# Reading a minibinder's interface with a PC4 domain protein

The target is a transcriptional coactivator p15 (PC4) C-terminal domain-containing protein from unclassified Spirochaetota, possibly just one domain of it.

Target sequence: MAVLIKDIQRNNNEIIRIEVSEFKGKELINLRIWYVAGRDMDGTDIYKPTQKGVALNLSEFSELKDGIDKLEAYIKDKTSGTVPEQPAPVNKADYSEGIPDQEEEETEDKE

Starting 68-residue minibinder: NPNSFDYTLDELVKRISTEDIPDTMIRILGGPESKEARRFVRKLAKEIKSKRVLYAILLILEAYKDNQ

Computed backbone of the complex, before any changes:
């Protein structure tokens, strides 16, 4: 049984439908393209699913969110005119790697 | 939905090796000659380990562009 979360208009004839389904106690996030196959007598669009889509499990959701957040930040920076064009900070492969990305305000550990 | 999303991902990878997910993202974000979009997308494609997730991002990006 699927719970409709959101229909995202893709174009005049297609939507991306986001649904959460529970399968054997596990939540799956379905993203699938549906297309307008016709209209009923009330003028309401009738959608049918396409083969284009994926189902993600919970462990994939945080990776999806991370990617979408990065994409959104890129798009916003592109329009702001202040874009850091540097490679990802992961390039700190030197002896003092990694630790400086910690959230603490004061760190004496140089890396 | 018989293992279809895993089997569908393999089919999508085969079709997408013809149309490459990162290349399509680059075209949407700034066109094939955008150095900034290319750099960003290549980095994103290395960080996103699940190809299903990368494809989902592409689907959302396509819808986002069409709504702009």
């Amino acid at each position: 049984m699927a719970v409709l979360i959101k229909d995202i208009q893709r174009n005049n004839n297609e939507i991306i439908r986001i649904e959460v389904s529970e399968f054997k106690g596990k939540e799956l996030i379905n993203l699938r393209i549906w297309y307008v196959a016709g209209r009923d007598m009330d003028g309401t669009d009738i959608y049918k699913p396409t083969q284009k889509g994926v189902a993600l499990n919970l462990s994939e959701f945080s990776e999806l969110k991370d990617g979408i957040d990065k994409l959104e930040a890129y798009i916003k920076d592109k329009t702001s005119g202040t874009v850091p064009e540097q490679p990802a900070p992961v390039n700190k492969a030197d002896y003092s790697e990694g630790i400086p990305d910690q959230e603490e305000e004061e760190t004496e550990d140089k890396e | 939905n018989p293992n279809s999303f895993d089997y569908t991902l393999d089919e999508l990878v085969k079709r997408i090796s013809t149309e490459d997910i990162p290349d399509t993202m680059i075209r949407i974000l700034g066109g094939p000659e955008s150095k900034e979009a290319r750099r960003f997308v290549r980095k994103l494609a290395k960080e996103i380990k699940s190809k299903r997730v990368l494809y989902a991002i592409l689907l959302i990006l396509e819808a986002y562009k069409d709504n702009q």

The site combines a helical stretch of the target, from E60 to K78, with strands carrying R10, L31 and V54. The binder's fourth helix lies against both, while binder L29 and F40 meet target L71 and Y74. Salt bridges border this largely nonpolar surface.

All structures and binding effects here are computational predictions, with no experimental measurements behind them. Each design adds mutations to the parent, the best binder so far.

## 1. L29I/V53L

Q: What happens when L29I/V53L reshapes two nonpolar side chains?

A: It gives a predicted loss. Binder I29 keeps target L71 and Y74 but loses I75, while L53 trades target E60 for L56. The binder shifts, and its 48–50 loop lets go of target E60 and E63. Shape seems to matter even when chemistry is conserved.

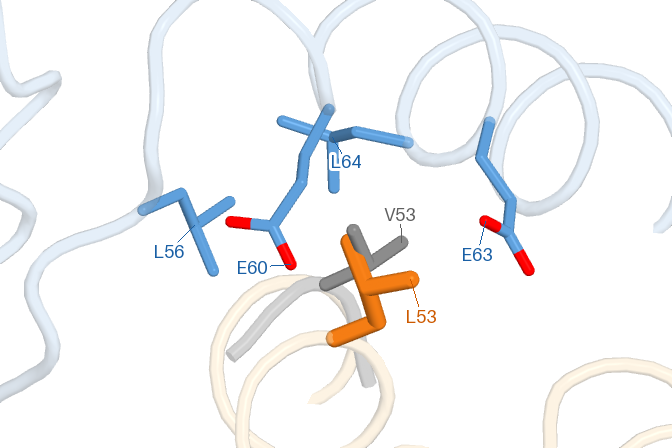
V53L near target L56, E60, E63 and L64, with the old binder overlaid on the new pose (old side chain gray, new orange, target blue). Dashes in these pictures mark polar contacts in a single prediction; only those that persist from model to model count as bonds in the text.

## 2. G30N/S34G/R52K

Q: How does G30N/S34G/R52K fare?

A: The predicted loss is large. Binder K52 still touches target V54, adding L56 and a hydrogen bond to the A55 backbone, but lacks arginine's salt bridge to E60. Binder L29 slips off target L71 and Y74. Positions 30 and 34 make no steady contact, though moving glycines around could alter the binder's backbone.

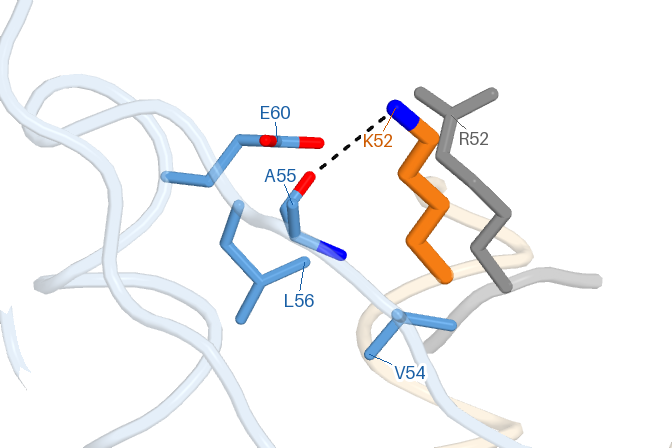
R52K with target V54, A55, L56 and E60.

## 3. L29M/I48L

Q: What do we expect from L29M/I48L?

A: A large loss is predicted. Binder L48 touches target E63 as isoleucine did, while M29 keeps target L71 and Y74 but misses I75 in a shifted pose. Leucine may fit this patch better than either isoleucine or methionine, though neither replacement is tested alone.

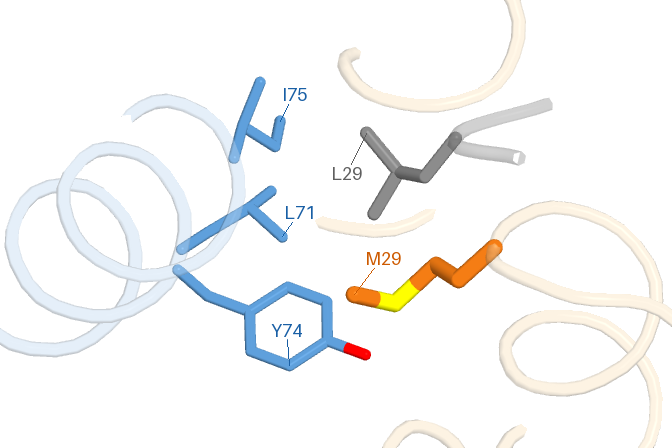
L29M with target L71, Y74 and I75.

## 4. F40Y/I48R/S50D

Q: Where does F40Y/I48R/S50D take us?

A: To a large predicted loss, with no reliable placement of the binder. In the parent, F40 rests on target K70, L71 and Y74, I48 touches E63, and S50 hydrogen-bonds to E60 and E63. An aspartate could repel those glutamates, and tyrosine's hydroxyl might suit the nonpolar patch poorly, but both ideas are conjecture.

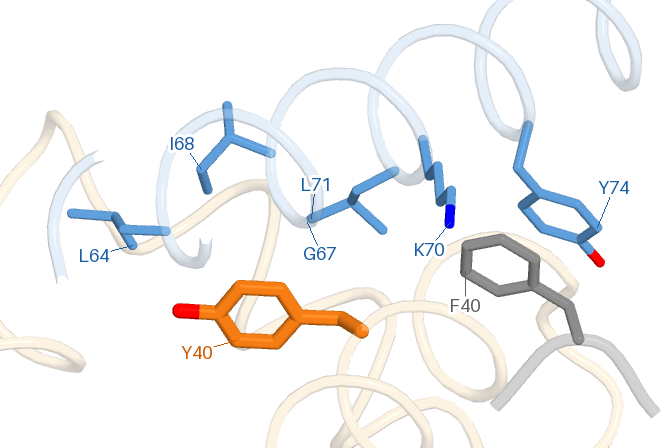
F40Y overlaid on the earlier pose, near target K70, L71 and Y74.

## 5. T8V/A37Q/I60V

Q: How does the interface respond to T8V/A37Q/I60V?

A: With a large predicted loss. Binder I60 sits against target L31 and I68, which the shorter valine only grazes, probably leaving nonpolar space unfilled. Binder Q37 lacks alanine's backbone hydrogen bond to target Y74, and L29 leaves target L71. Position 8 makes no steady contact either way.

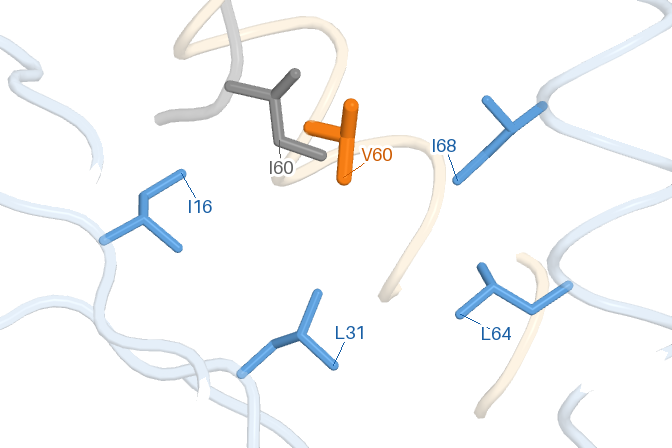
I60V with target I16, L31, L64 and I68.

## 6. N1S/E33Y

Q: What comes of N1S/E33Y, in two binder loops?

A: A predicted gain, making this design the new parent. Neither position steadily touches the target before or after, so contacts do not explain the result. Both mutations carry forward, with neither credited alone.

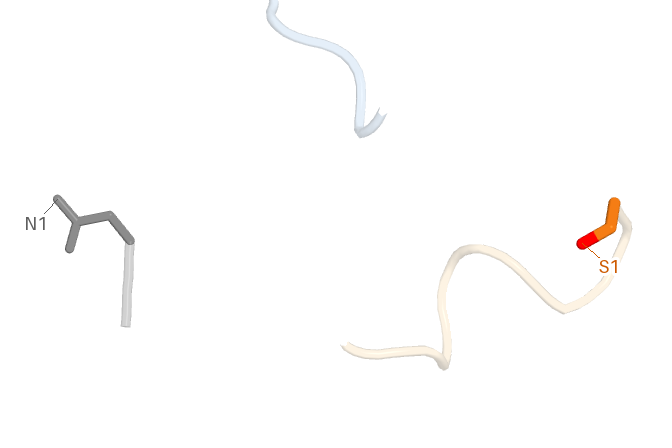
N1S, with the old binder overlaid on the new pose and no target residue close enough to draw.

## 7. R39M/R52W

Q: What if R39M/R52W replaces two arginines?

A: The result is a predicted loss. Binder M39 gives up a faint contact with target E103. W52 touches target V54, as R52 does in this parent, but the binder shifts and N67 loses its hydrogen bond to the target Q9 backbone. Removing positive charge near target glutamates may contribute.

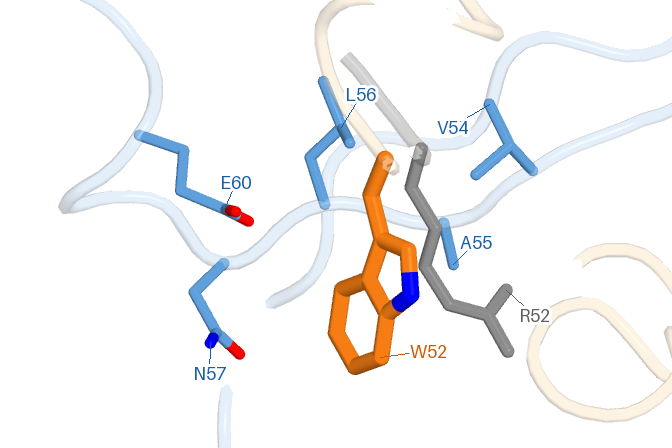
R52W with target V54, A55, L56, N57 and E60.

## 8. N3S/M25L/R52K

Q: How does N3S/M25L/R52K compare with the parent?

A: It shows a predicted loss. Binder K52 keeps target V54 and adds L56, a hydrogen bond to the A55 backbone and a salt bridge to E60, while binder S50 loses its bond to E60. Positions 3 and 25 make no steady contact. Lysine's richer contacts leave the loss unexplained.

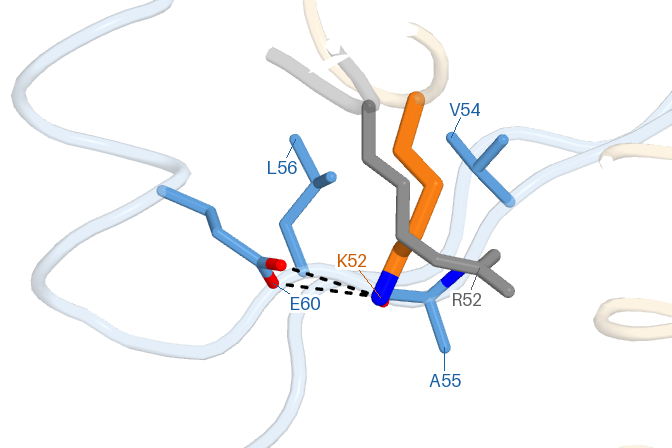
R52K with target V54, A55, L56 and E60.

## 9. E36L/R39S/S50A

Q: What does E36L/R39S/S50A do?

A: It brings a large predicted loss. Binder L36 abandons target Y74 and the salt bridge to K78, S39 no longer brushes E103, and A50 loses serine's hydrogen bonds to E60 and E63. Binder L29 also leaves its patch. These polar contacts plausibly help position the nonpolar ones.

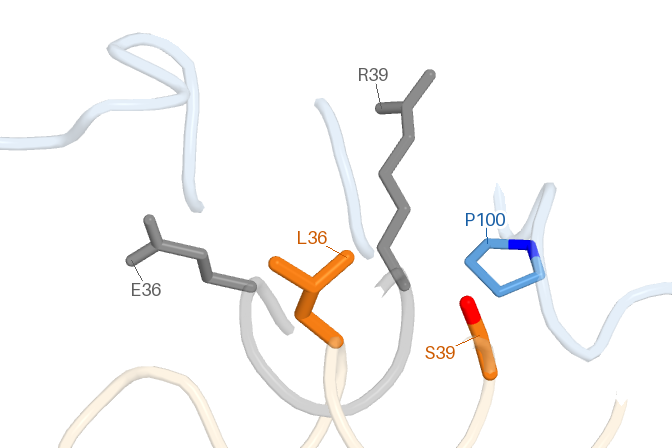
E36L/R39S near target P100, with the old binder overlaid on the new pose.

## 10. E36R/R39E/Y64G

Q: And E36R/R39E/Y64G, which includes a charge swap?

A: The prediction is a large loss. Binder R36 hydrogen-bonds to target Y74 and pairs with D77 instead of K78, while E39 has no steady partner. G64 gives up tyrosine's contact with target I75, and binder L29 comes away too. The new salt bridge apparently cannot compensate, and glycine may also loosen the fourth helix.

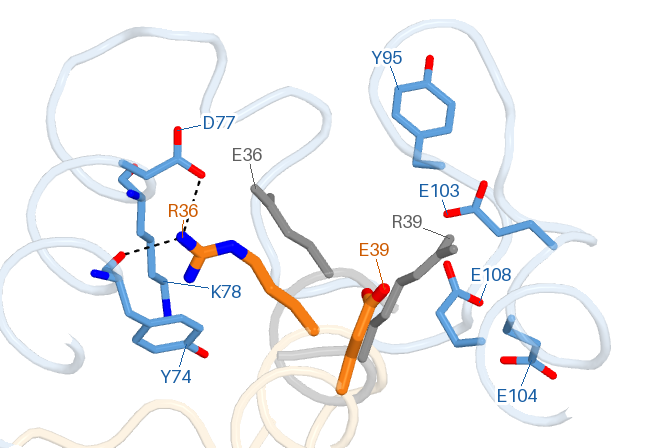
E36R/R39E with target residues including Y74, D77, K78 and E103.

## 11. A37R/F40L

Q: What follows from A37R/F40L in the third helix?

A: A large predicted loss follows. Binder R37 loses the backbone hydrogen bond to target Y74, and L40 keeps L71 and Y74 but not K70. Binder L29 moves from the target helix toward target R10 and K52. A small residue next to a broad ring may be what seats this region.

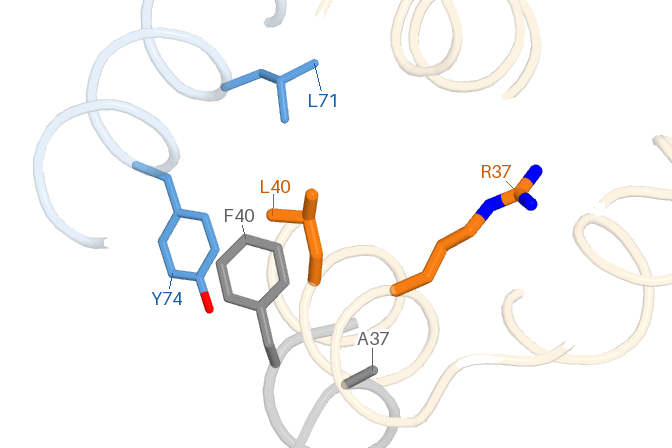
A37R/F40L near target L71 and Y74, with the old binder overlaid on the new pose.

## 12. S4E/E62Q

Q: What is the effect of S4E/E62Q?

A: Predicted binding is about unchanged, and the parent stays. Binder E4 newly brushes target P49. Q62 gives up glutamate's salt bridges to target R10 and K52, retaining only a faint touch on R10. Those bridges seem dispensable, unless E4 offsets their removal.

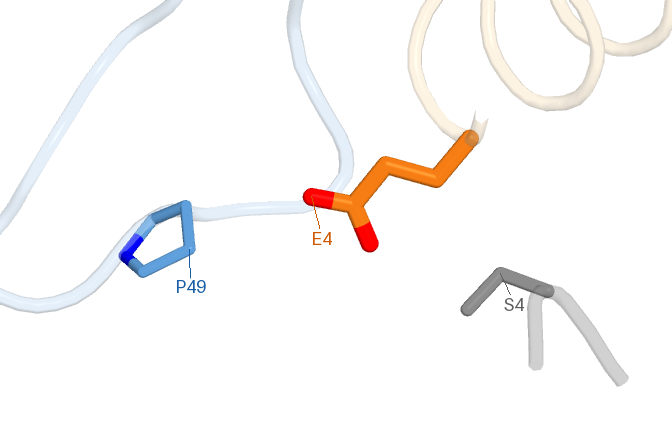
S4E near target P49, with the old binder overlaid on the new pose.

## 13. N3S/R52K/D66N

Q: How does N3S/R52K/D66N turn out?

A: It yields a predicted gain and becomes the parent, carrying all three mutations forward. Binder N66 hydrogen-bonds to the backbone of target R10, which aspartate only brushed; an amide can donate a hydrogen bond where a carboxylate cannot. K52 repeats its contacts from design 8, S3 has no steady partner, and binder L9 settles onto target R32, G53 and V54.

Design 8 shares N3S/R52K, so the difference lies in adding D66N, omitting M25L, or both.

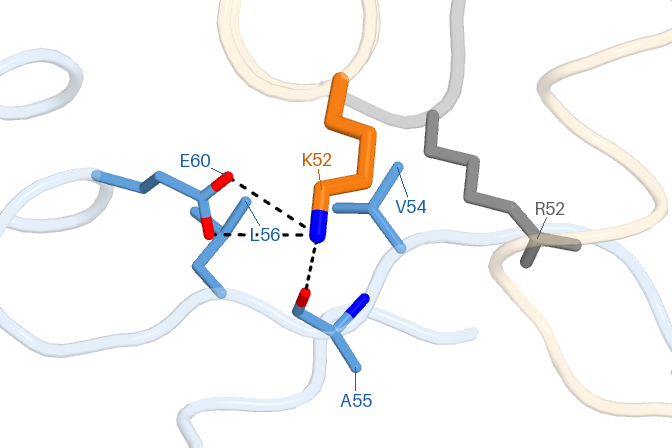
R52K with target V54, A55, L56 and E60.

## 14. D6S/V13T/P32K

Q: What do we get from D6S/V13T/P32K?

A: No clear predicted change, so the parent is kept. Binder S6 drops a faint contact with target Q51, T13 drops those with G53 and V54, and position 32 has no steady partner. Binder L9 leaves target R32, G53 and V54, suggesting that this packing is not essential.

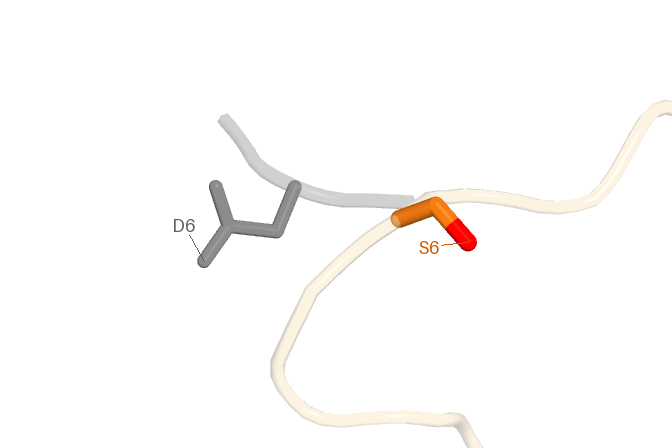
D6S, with the old binder overlaid on the new pose and no target residue close enough to draw.

## 15. D6S/A37I

Q: How does the binder take D6S/A37I?

A: At a predicted loss. Binder I37 only grazes target Y74 and K78, without alanine's backbone hydrogen bond, and L29 loses target Y74. S6 again leaves target Q51. Since D6S is tolerated within design 14, the bulkier residue at 37 is the likelier cause.

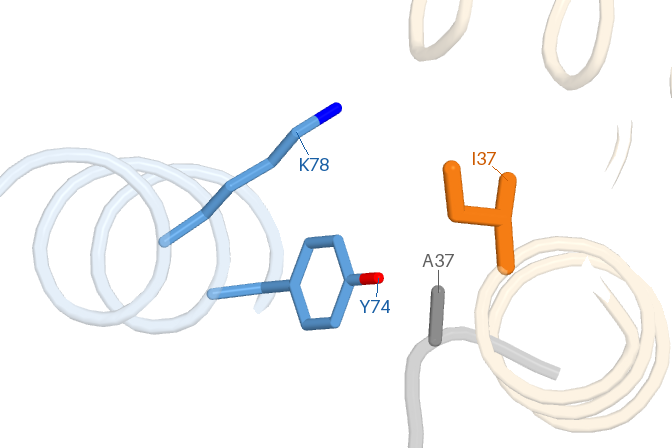
A37I with target Y74 and K78.

## 16. M25L/A37I

Q: What about M25L/A37I?

A: Here the predicted loss is large. Binder I37 merely brushes target Y74, lacking the hydrogen bond, and L29 loses target L71 and Y74. Position 25 makes no steady contact, yet M25L appears in design 8 as well. It may disturb the binder's own packing, though no design isolates it.

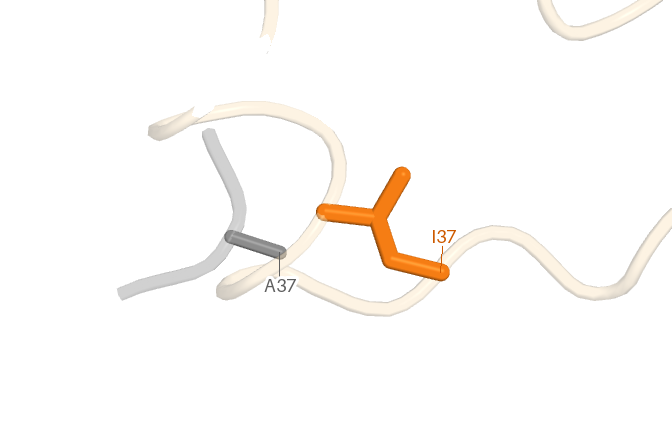
A37I, with the old binder overlaid on the new pose and no target residue close enough to draw.

## 17. D6S/P32K/A37I

Q: Where does D6S/P32K/A37I land?

A: It registers a predicted loss. Binder I37 now rests against target Y74 and K78, still without the backbone hydrogen bond. S6 leaves target Q51, and K32 has no steady partner. Relative to design 14, A37I stands in place of V13T, again suggesting that extra bulk cannot replace alanine's close approach.

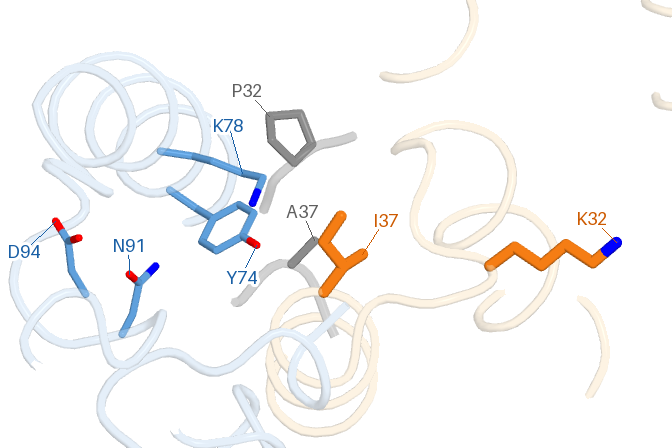
A37I/P32K with target Y74, K78, N91 and D94.

## What this target wants

The best binder is design 13, which carries N1S/N3S/E33Y/R52K/D66N. It shows a predicted gain over the start, with a confidently modelled interface.

Final sequence: SPSSFDYTLDELVKRISTEDIPDTMIRILGGPYSKEARRFVRKLAKEIKSKKVLYAILLILEAYKNNQ

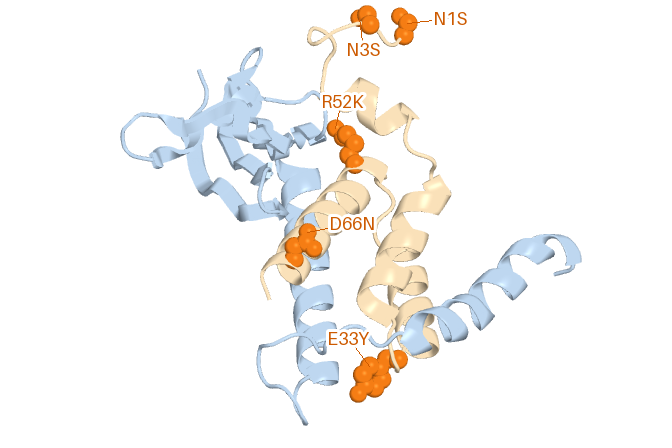
The final complex, with the target pale blue, the binder pale orange and side chains that differ from the start as orange spheres.

The predictions favor a closely fitted nonpolar center, although grouped mutations make each preference an inference. Binder L29 and F40, with L61 and Y64, cover the target patch around L71, Y74 and I75. Binder V53, I57 and I60 fill the surface around target L31, L64 and I68. Position 37 does best as alanine, its backbone hydrogen-bonded to target Y74.

Around that center, the predictions favor complementary polar groups: binder E36 facing target K78, E47 facing target K70, and a positive residue at 52 near target E60. Amides at binder 66 and 67 meet the backbone of target R10 and Q9. The salt bridge from binder E62 appears more negotiable.

They disfavor enlarging A37, shrinking F40, I60 or Y64, and replacing L29 even with similar residues, and they suggest caution in changing M25, E36 or S50. Above all, avoid mutations that pull binder L29 off the target helix, since every design in which it loses contact there shows a predicted loss.